Variants of an antibody Fv against a bacterial plasmid stabilization protein

The starting design is an antibody Fv that sits on a largely helical, lysine-rich face of a bacterial plasmid stabilization protein, mainly through CDR-H3, CDR-L1 and CDR-L2. Every structure and outcome here is computed, and none is measured.

Target: MYRIVLSERFQKELKKKIKQDPKLWQKVTKTLKLLSKDINHPSLRLHKLSGRNNWSVSVSKSYRIMINLDNGIIFCVKSGTHEEVY

Starting design: VH: QVQLVQSGAEVKKPGASVKVSCKASGYTFTDSSIHWVRQAPGQGLEWMGYINPNNGNTKYAQNFQDRVTMTRDTSISTAYMELSRLRSDDTAVYYCAREESILDFLKYFDYWGQGTTVTVSS VL: DIVMSQSPSSLSASVGDRVTITCKSSQSLSRSSYYFENLAWYQQKPGKSPKLLIYWVDGRASGVPDRFSGSGSGTDFTLTISSLQPEDFATYYCQQSSYGYTFGQGTKLEIK

Predicted complex (target, then binder):
């Protein structure tokens, strides 16, 4: 099981997005729990990004989270649309 | 569907002990902490402590530290709170409540048991 | 120990009114860590368990009507009901969970 750590940038971005779309928080928390338990679950649509151990995972059709993997720790770095994360 | 179902009402004498149960269903029991909160008649909510069912670790509010014991049985998804050396001002409704423990930044109680009335009288 | 002080202790209001309840902490709930302010609001009707309304100051829990909103930061936090409905007459509690776990003393909202 991976430990989830939220960067300060991710927290600020998320708080702004939740204010605009309160239902997003439920989707984000569901995604983060799944990520912690089963990073290879198909619904996460795990996608490799440039840089060492940088990946993206899907929250919804239009929203992804950029993560960095480091020895059992998942750092949530930023979030956004497909284009903003890739 | 998440549920927390508590044991029935209790009537006790001063000096006795009470043990309240809280059976969880609808989620993986070891993924969340169980908190205990009491409410005396006409009063507000008072936090008593929690147990992490995964490892059995507890933390108690200072004013209950020497009288409360929280335990769990993971085989039946049940948490317990035992309060000893009861006195009349322990008369209250006792609630269990769930806090997510996988994501340690989700520090709120999203589901509550129905409450257990404990009456302590001479 | 953090003390959470709610005001008012009780208030009377009519259906359709805008209602504001405040909660003040004895020290700032803002952290330089990677977490938001852990301030929640609960609704409790007589004879019933508390129900989560608001988490992280302003996050609305699942199934909570949009007339409920939270705001604030640091030491000062507010629950607002924009247009009071008959089912909203209840007692409301704030709770901090940044430094231990502490409830406010409650605010009883009564029909006028």

Binder residues carry H: or L: for the heavy or light chain and are numbered sequentially along each; residues without a prefix belong to the target.

CDR-H3 supplies a hydrophobic cluster: H:I102 lies against M1 and K37, H:L103 among I4, T29, L32 and K33, H:F105 on L6, and H:L106 on W25 and T29. Beside it, H:E100 and H:D31 form salt bridges with K33 and K37, respectively. L:Y35 and L:F36 make backbone hydrogen bonds with Q11, while L:Y55 and L:W56 rest against W25. Each mutant is built on and compared with the working design, the best one so far.

1. L:S33G + L:G59V changes a CDR-L1 serine that only grazes Q11 and a CDR-L2 glycine with no lasting contact. The pair is predicted to improve binding and enters the working design. L:G33 makes a backbone hydrogen bond with E8 and L:V59 leans on K15, though L:S62 loses its hydrogen bond to Q26. Extra loop flexibility or the added nonpolar surface could be responsible; the two cannot be separated.

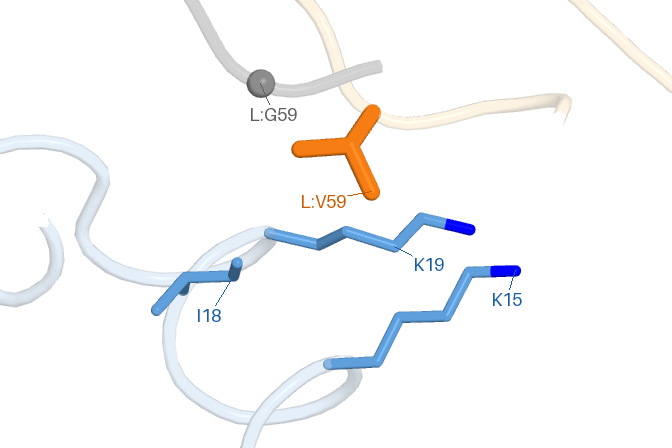
L:G59V near target K15, I18 and K19, with the old side chain gray, the new one orange and target residues blue. These views use one predicted model apiece and draw its polar contacts as dashes; the description keeps to bonds found in a majority of the models.

2. L:V59D puts a carboxylate where valine touches K15. The predicted effect is strongly negative. The complex has no reliable pose, so I can only infer that this spot favors nonpolar contact with the lysine's stem over a complementary charge.

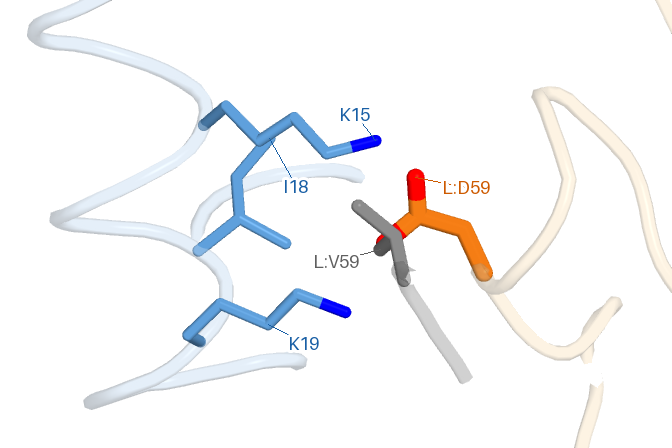
L:V59D beside target K15, I18 and K19.

3. L:Y35E replaces the CDR-L1 ring lying along Q11, K12 and K15. The modelled interaction gets much weaker. Glutamate keeps the backbone bond and still touches Q11 and K12, but loses K15, and several CDR-H3 contacts go too. The broad ring probably covers this helix better.

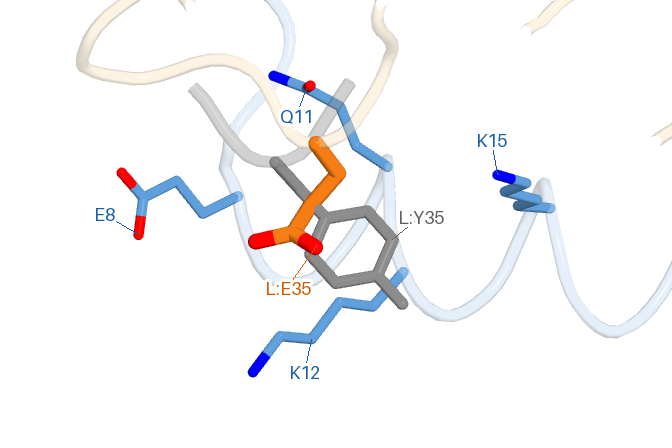
L:Y35E with target E8, Q11, K12 and K15.

4. L:Y35D swaps the same tyrosine, on Q11, K12 and K15, for a shorter acid. It is far inferior by the score. No pose is trustworthy, but both acids remove the ring and may bring negative charge too near E8.

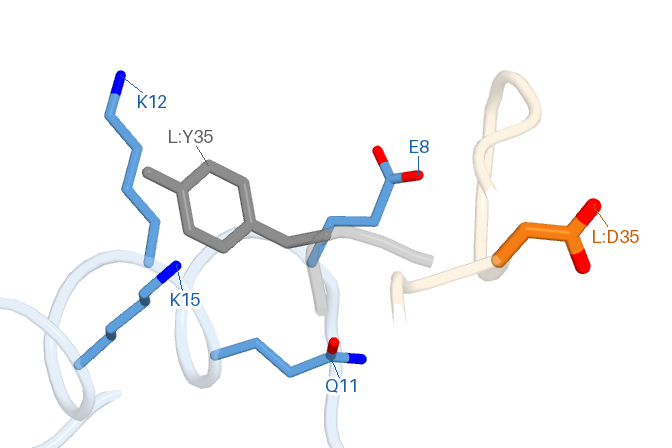
L:Y35D laid onto the earlier design's pose, with target E8, Q11, K12 and K15.

5. H:L103I alters the CDR-H3 leucine nestled among I4, T29, L32 and K33. This swap is predicted to weaken binding. Of those four, isoleucine reaches only L32. The two side chains are the same size, so branching nearer the backbone likely spoils the fit.

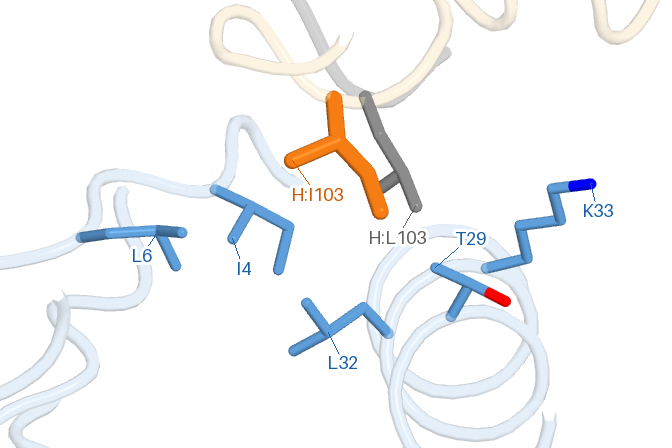
H:L103I among target I4, L6, T29, L32 and K33.

6. L:Y55L removes a framework tyrosine that both touches W25 and hydrogen-bonds to it. The predicted effect is negative. Leucine finds no consistent partner, and although contacts appear elsewhere, CDR-H3 loses packing against T29, K33 and K37. The tyrosine's reach and hydroxyl presumably help seat W25.

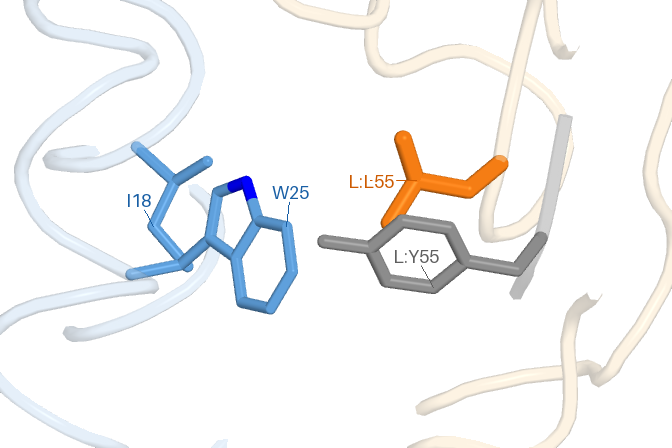
L:Y55L near target I18 and W25.

7. H:I102T makes a CDR-H3 residue spanning M1, K33, S36 and K37 smaller and more polar. The modelled interaction gets weaker. Threonine holds none of these contacts, probably because it offers too little hydrocarbon, and H:R98 ends up near the like-charged K33.

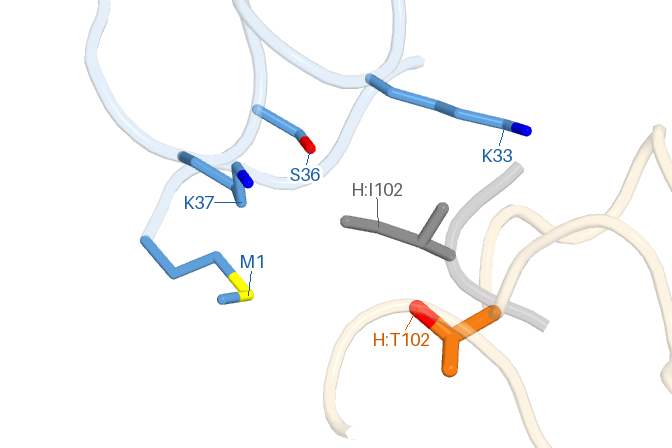
H:I102T with target M1, K33, S36 and K37.

8. H:L106Y + L:G33R enlarges both the leucine on W25 and the glycine bonded to E8. Together they are predicted to impair binding. The pose shifts: tyrosine leaves W25 for L6 and Q11, hydrogen-bonding to the latter, and arginine's backbone bond goes to Q11 instead of E8. Bulk at either site could be displacing the Fv.

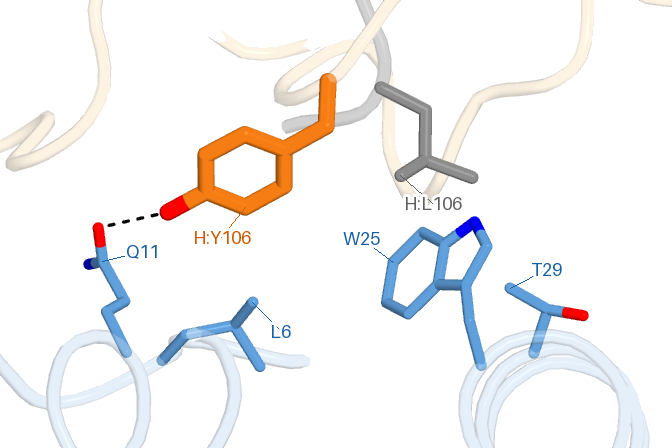
H:L106Y with target L6, Q11, W25 and T29.

9. H:F105P puts proline in place of the CDR-H3 ring that bridges L6 and L32. The mutant is inferior by the score. Proline retains only L6, and the salt bridge from H:E100 to K33 breaks, suggesting that a constrained backbone compounds the loss of surface.

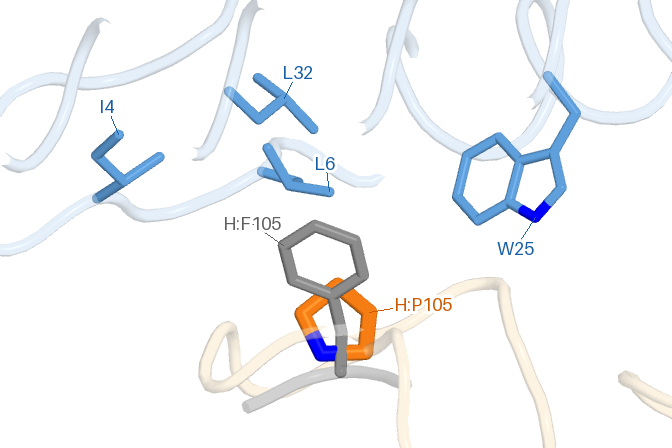
H:F105P near target I4, L6, W25 and L32.

10. H:I102R + L:F36Y changes the isoleucine on M1, K33, S36 and K37, along with the CDR-L1 phenylalanine on Q11 and K15. Binding is predicted to weaken sharply. Arginine merely brushes M1, while tyrosine touches Q11 but loses K15 and the backbone bond. Positive charge beside two lysines is a plausible cause, though the added hydroxyl may share the blame.

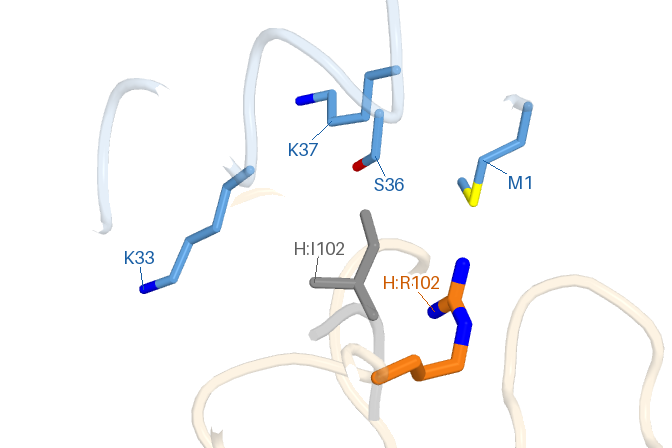
H:I102R beside target M1, K33, S36 and K37.

11. L:F36W + L:D58P enlarges that ring on Q11 and K15 and removes a CDR-L2 aspartate paired with K15 and K19. The predicted effect is negative. Tryptophan keeps only K15, proline makes no stable contact, and L:W56 and L:V59 lose their hold on K15. The missing salt bridges, a stiffened loop and the larger ring could each contribute.

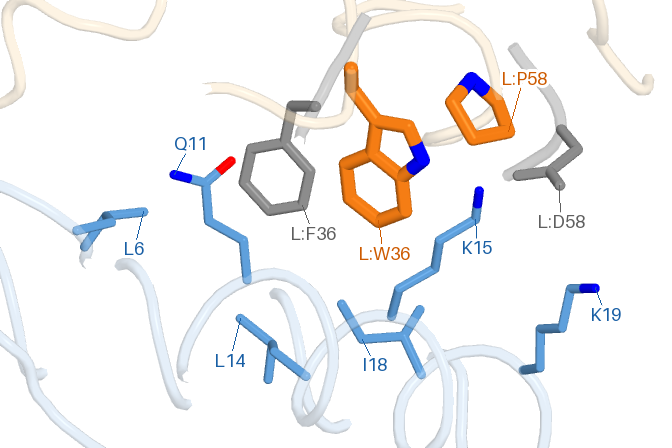
L:F36W + L:D58P with target L6, Q11, L14, K15, I18 and K19.

12. H:D31Q + L:V59Y neutralizes the CDR-H1 partner of K37 and swaps the valine on K15 for an aromatic residue. The modelled interaction becomes far weaker. With no dependable pose to inspect, the lost charge and crowding near K15 both remain possible explanations.

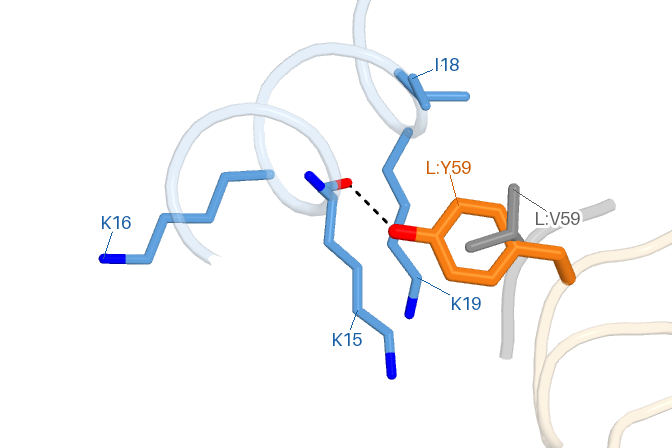
L:V59Y near target K15, K16, I18 and K19.

13. H:F105L trades the ring on L6 and L32 for a smaller hydrophobic group. This is predicted to impair binding. Leucine touches L6 alone, and neighboring CDR-H3 residues lose packing on T29, K33 and K37. Hydrophobicity without the ring's reach seems insufficient.

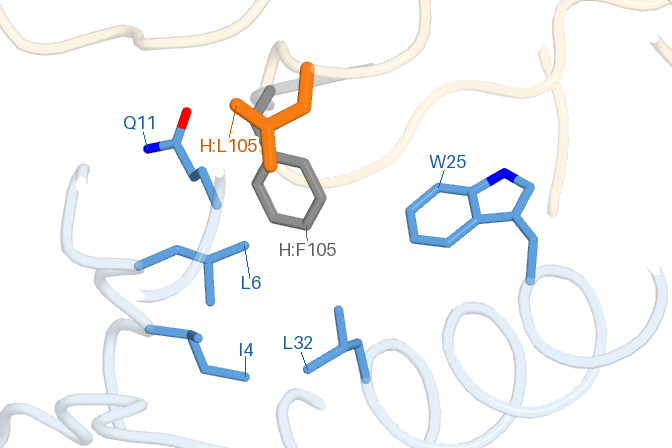
H:F105L with target I4, L6, Q11, W25 and L32.

14. H:N55S shortens a CDR-H2 residue that has no persistent contact with the target. The mutant is superior by the score and becomes the working design. Serine has no such contact either, so the interface does not explain the gain.

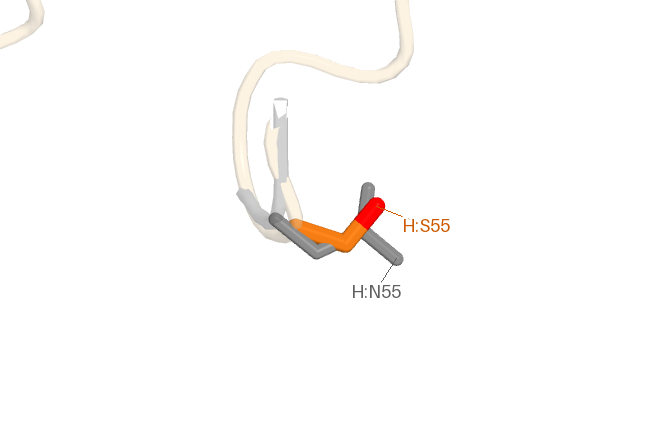
H:N55S, with no target residue close enough to draw.

15. H:F105I introduces a beta-branched side chain for the phenylalanine, which now rests on I4 and L6. The predicted effect is large and negative. Isoleucine keeps just L6; H:I102 loses M1 and H:L103 loses T29 and K33, while the light chain gains contacts. Branching beside the backbone may disturb the loop on top of the loss of the ring.

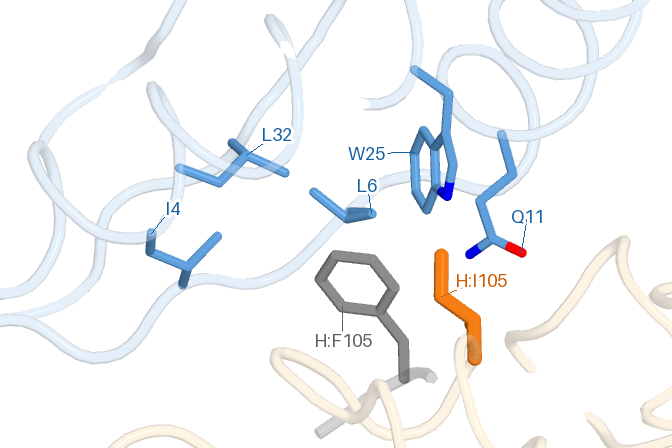
H:F105I with target I4, L6, Q11, W25 and L32.

16. H:L106I exchanges the CDR-H3 leucine on W25 for its isomer. The swap is predicted to strengthen binding and is carried forward. Isoleucine stays on W25, while H:Y108 gains a hydrogen bond to W25, H:D31 a salt bridge with K33, and L:V59 contact with K19. The altered shape may let the surrounding loops settle more closely.

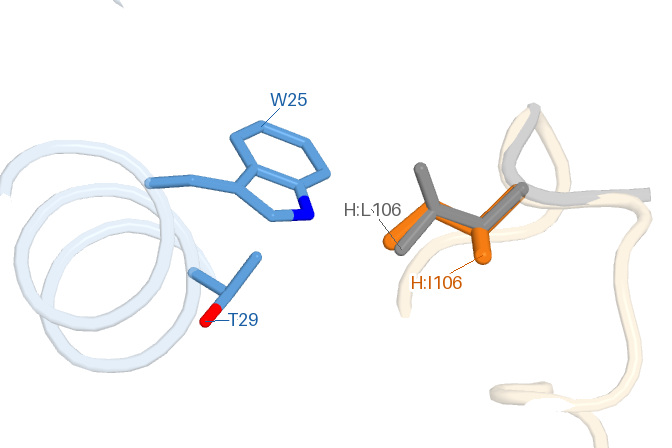
H:L106I beside target W25 and T29.

17. L:V59W places an indole where valine meets K15 and K19. The modelled interaction gets weaker. Tryptophan spreads over L14, K15, I18 and W25, but L:W56 loses its backbone bond to K15, L:F36 leaves L6, and H:D31 loses its salt bridge with K33. The large ring apparently wins its contacts at the expense of others.

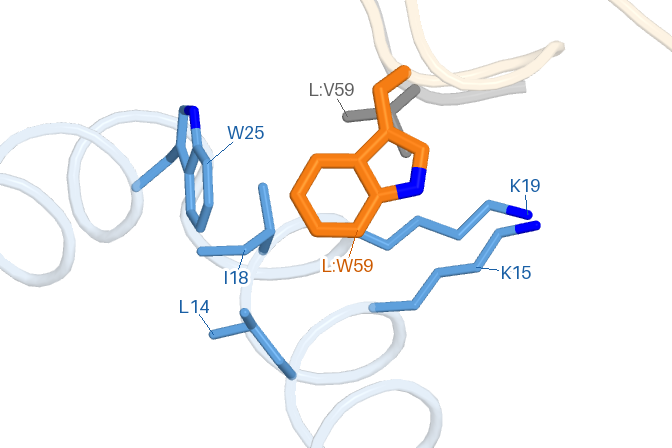
L:V59W among target L14, K15, I18, K19 and W25.

18. L:F36V shrinks the phenylalanine that now lies against L6 and Q11. It is predicted to impair binding severely. Valine preserves the backbone bond with Q11 but packs against neither residue, which suggests that the ring's surface is what matters.

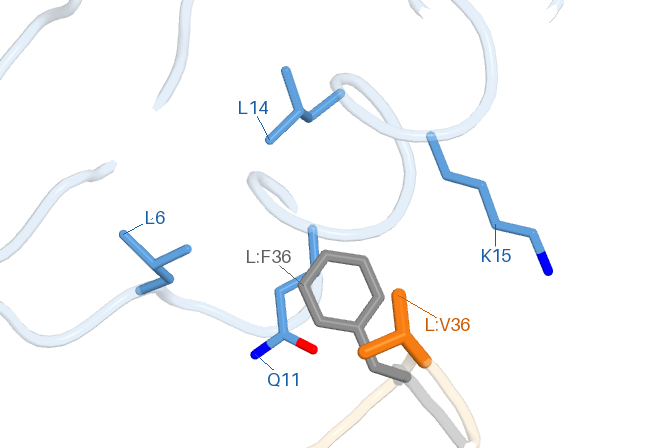
L:F36V near target L6, Q11, L14 and K15.

The best design overall is mutant 16, carrying L:S33G + L:G59V + H:N55S + H:L106I. It is far superior to the start by the score, and its interface is predicted with confidence.

Final design: VH: QVQLVQSGAEVKKPGASVKVSCKASGYTFTDSSIHWVRQAPGQGLEWMGYINPNSGNTKYAQNFQDRVTMTRDTSISTAYMELSRLRSDDTAVYYCAREESILDFIKYFDYWGQGTTVTVSS VL: DIVMSQSPSSLSASVGDRVTITCKSSQSLSRSGYYFENLAWYQQKPGKSPKLLIYWVDVRASGVPDRFSGSGSGTDFTLTISSLQPEDFATYYCQQSSYGYTFGQGTKLEIK

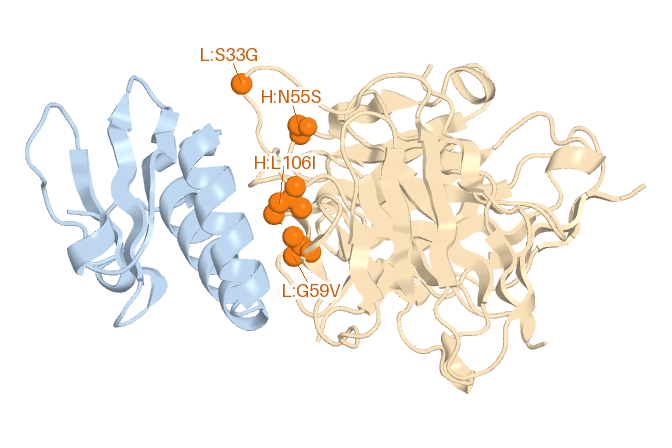
The final complex, with the target pale blue, the binder pale orange and side chains that differ from the start as orange spheres.

Against this target, the predictions favor closely fitted nonpolar side chains in CDR-H3: H:I102 on M1 and K33, H:L103 among I4, T29, L32 and K33, H:F105 on I4 and L6, and H:I106 on W25. Even leucine and isoleucine are not interchangeable. They also favor aromatic rings, with L:Y35 and L:F36 around Q11 and L:Y55, L:W56 and H:Y108 around W25, and a compact valine at L:59.

Acids suit particular places: H:D31 and H:E100 by the K33 and K37 patch, H:D104 by R3, and L:D58 by K15 and K19, although none was swapped alone. The predictions argue against acids at L:35 or L:59, tryptophan at L:59, polar residues at H:102, and removing the rings at H:105, L:35, L:36 or L:55.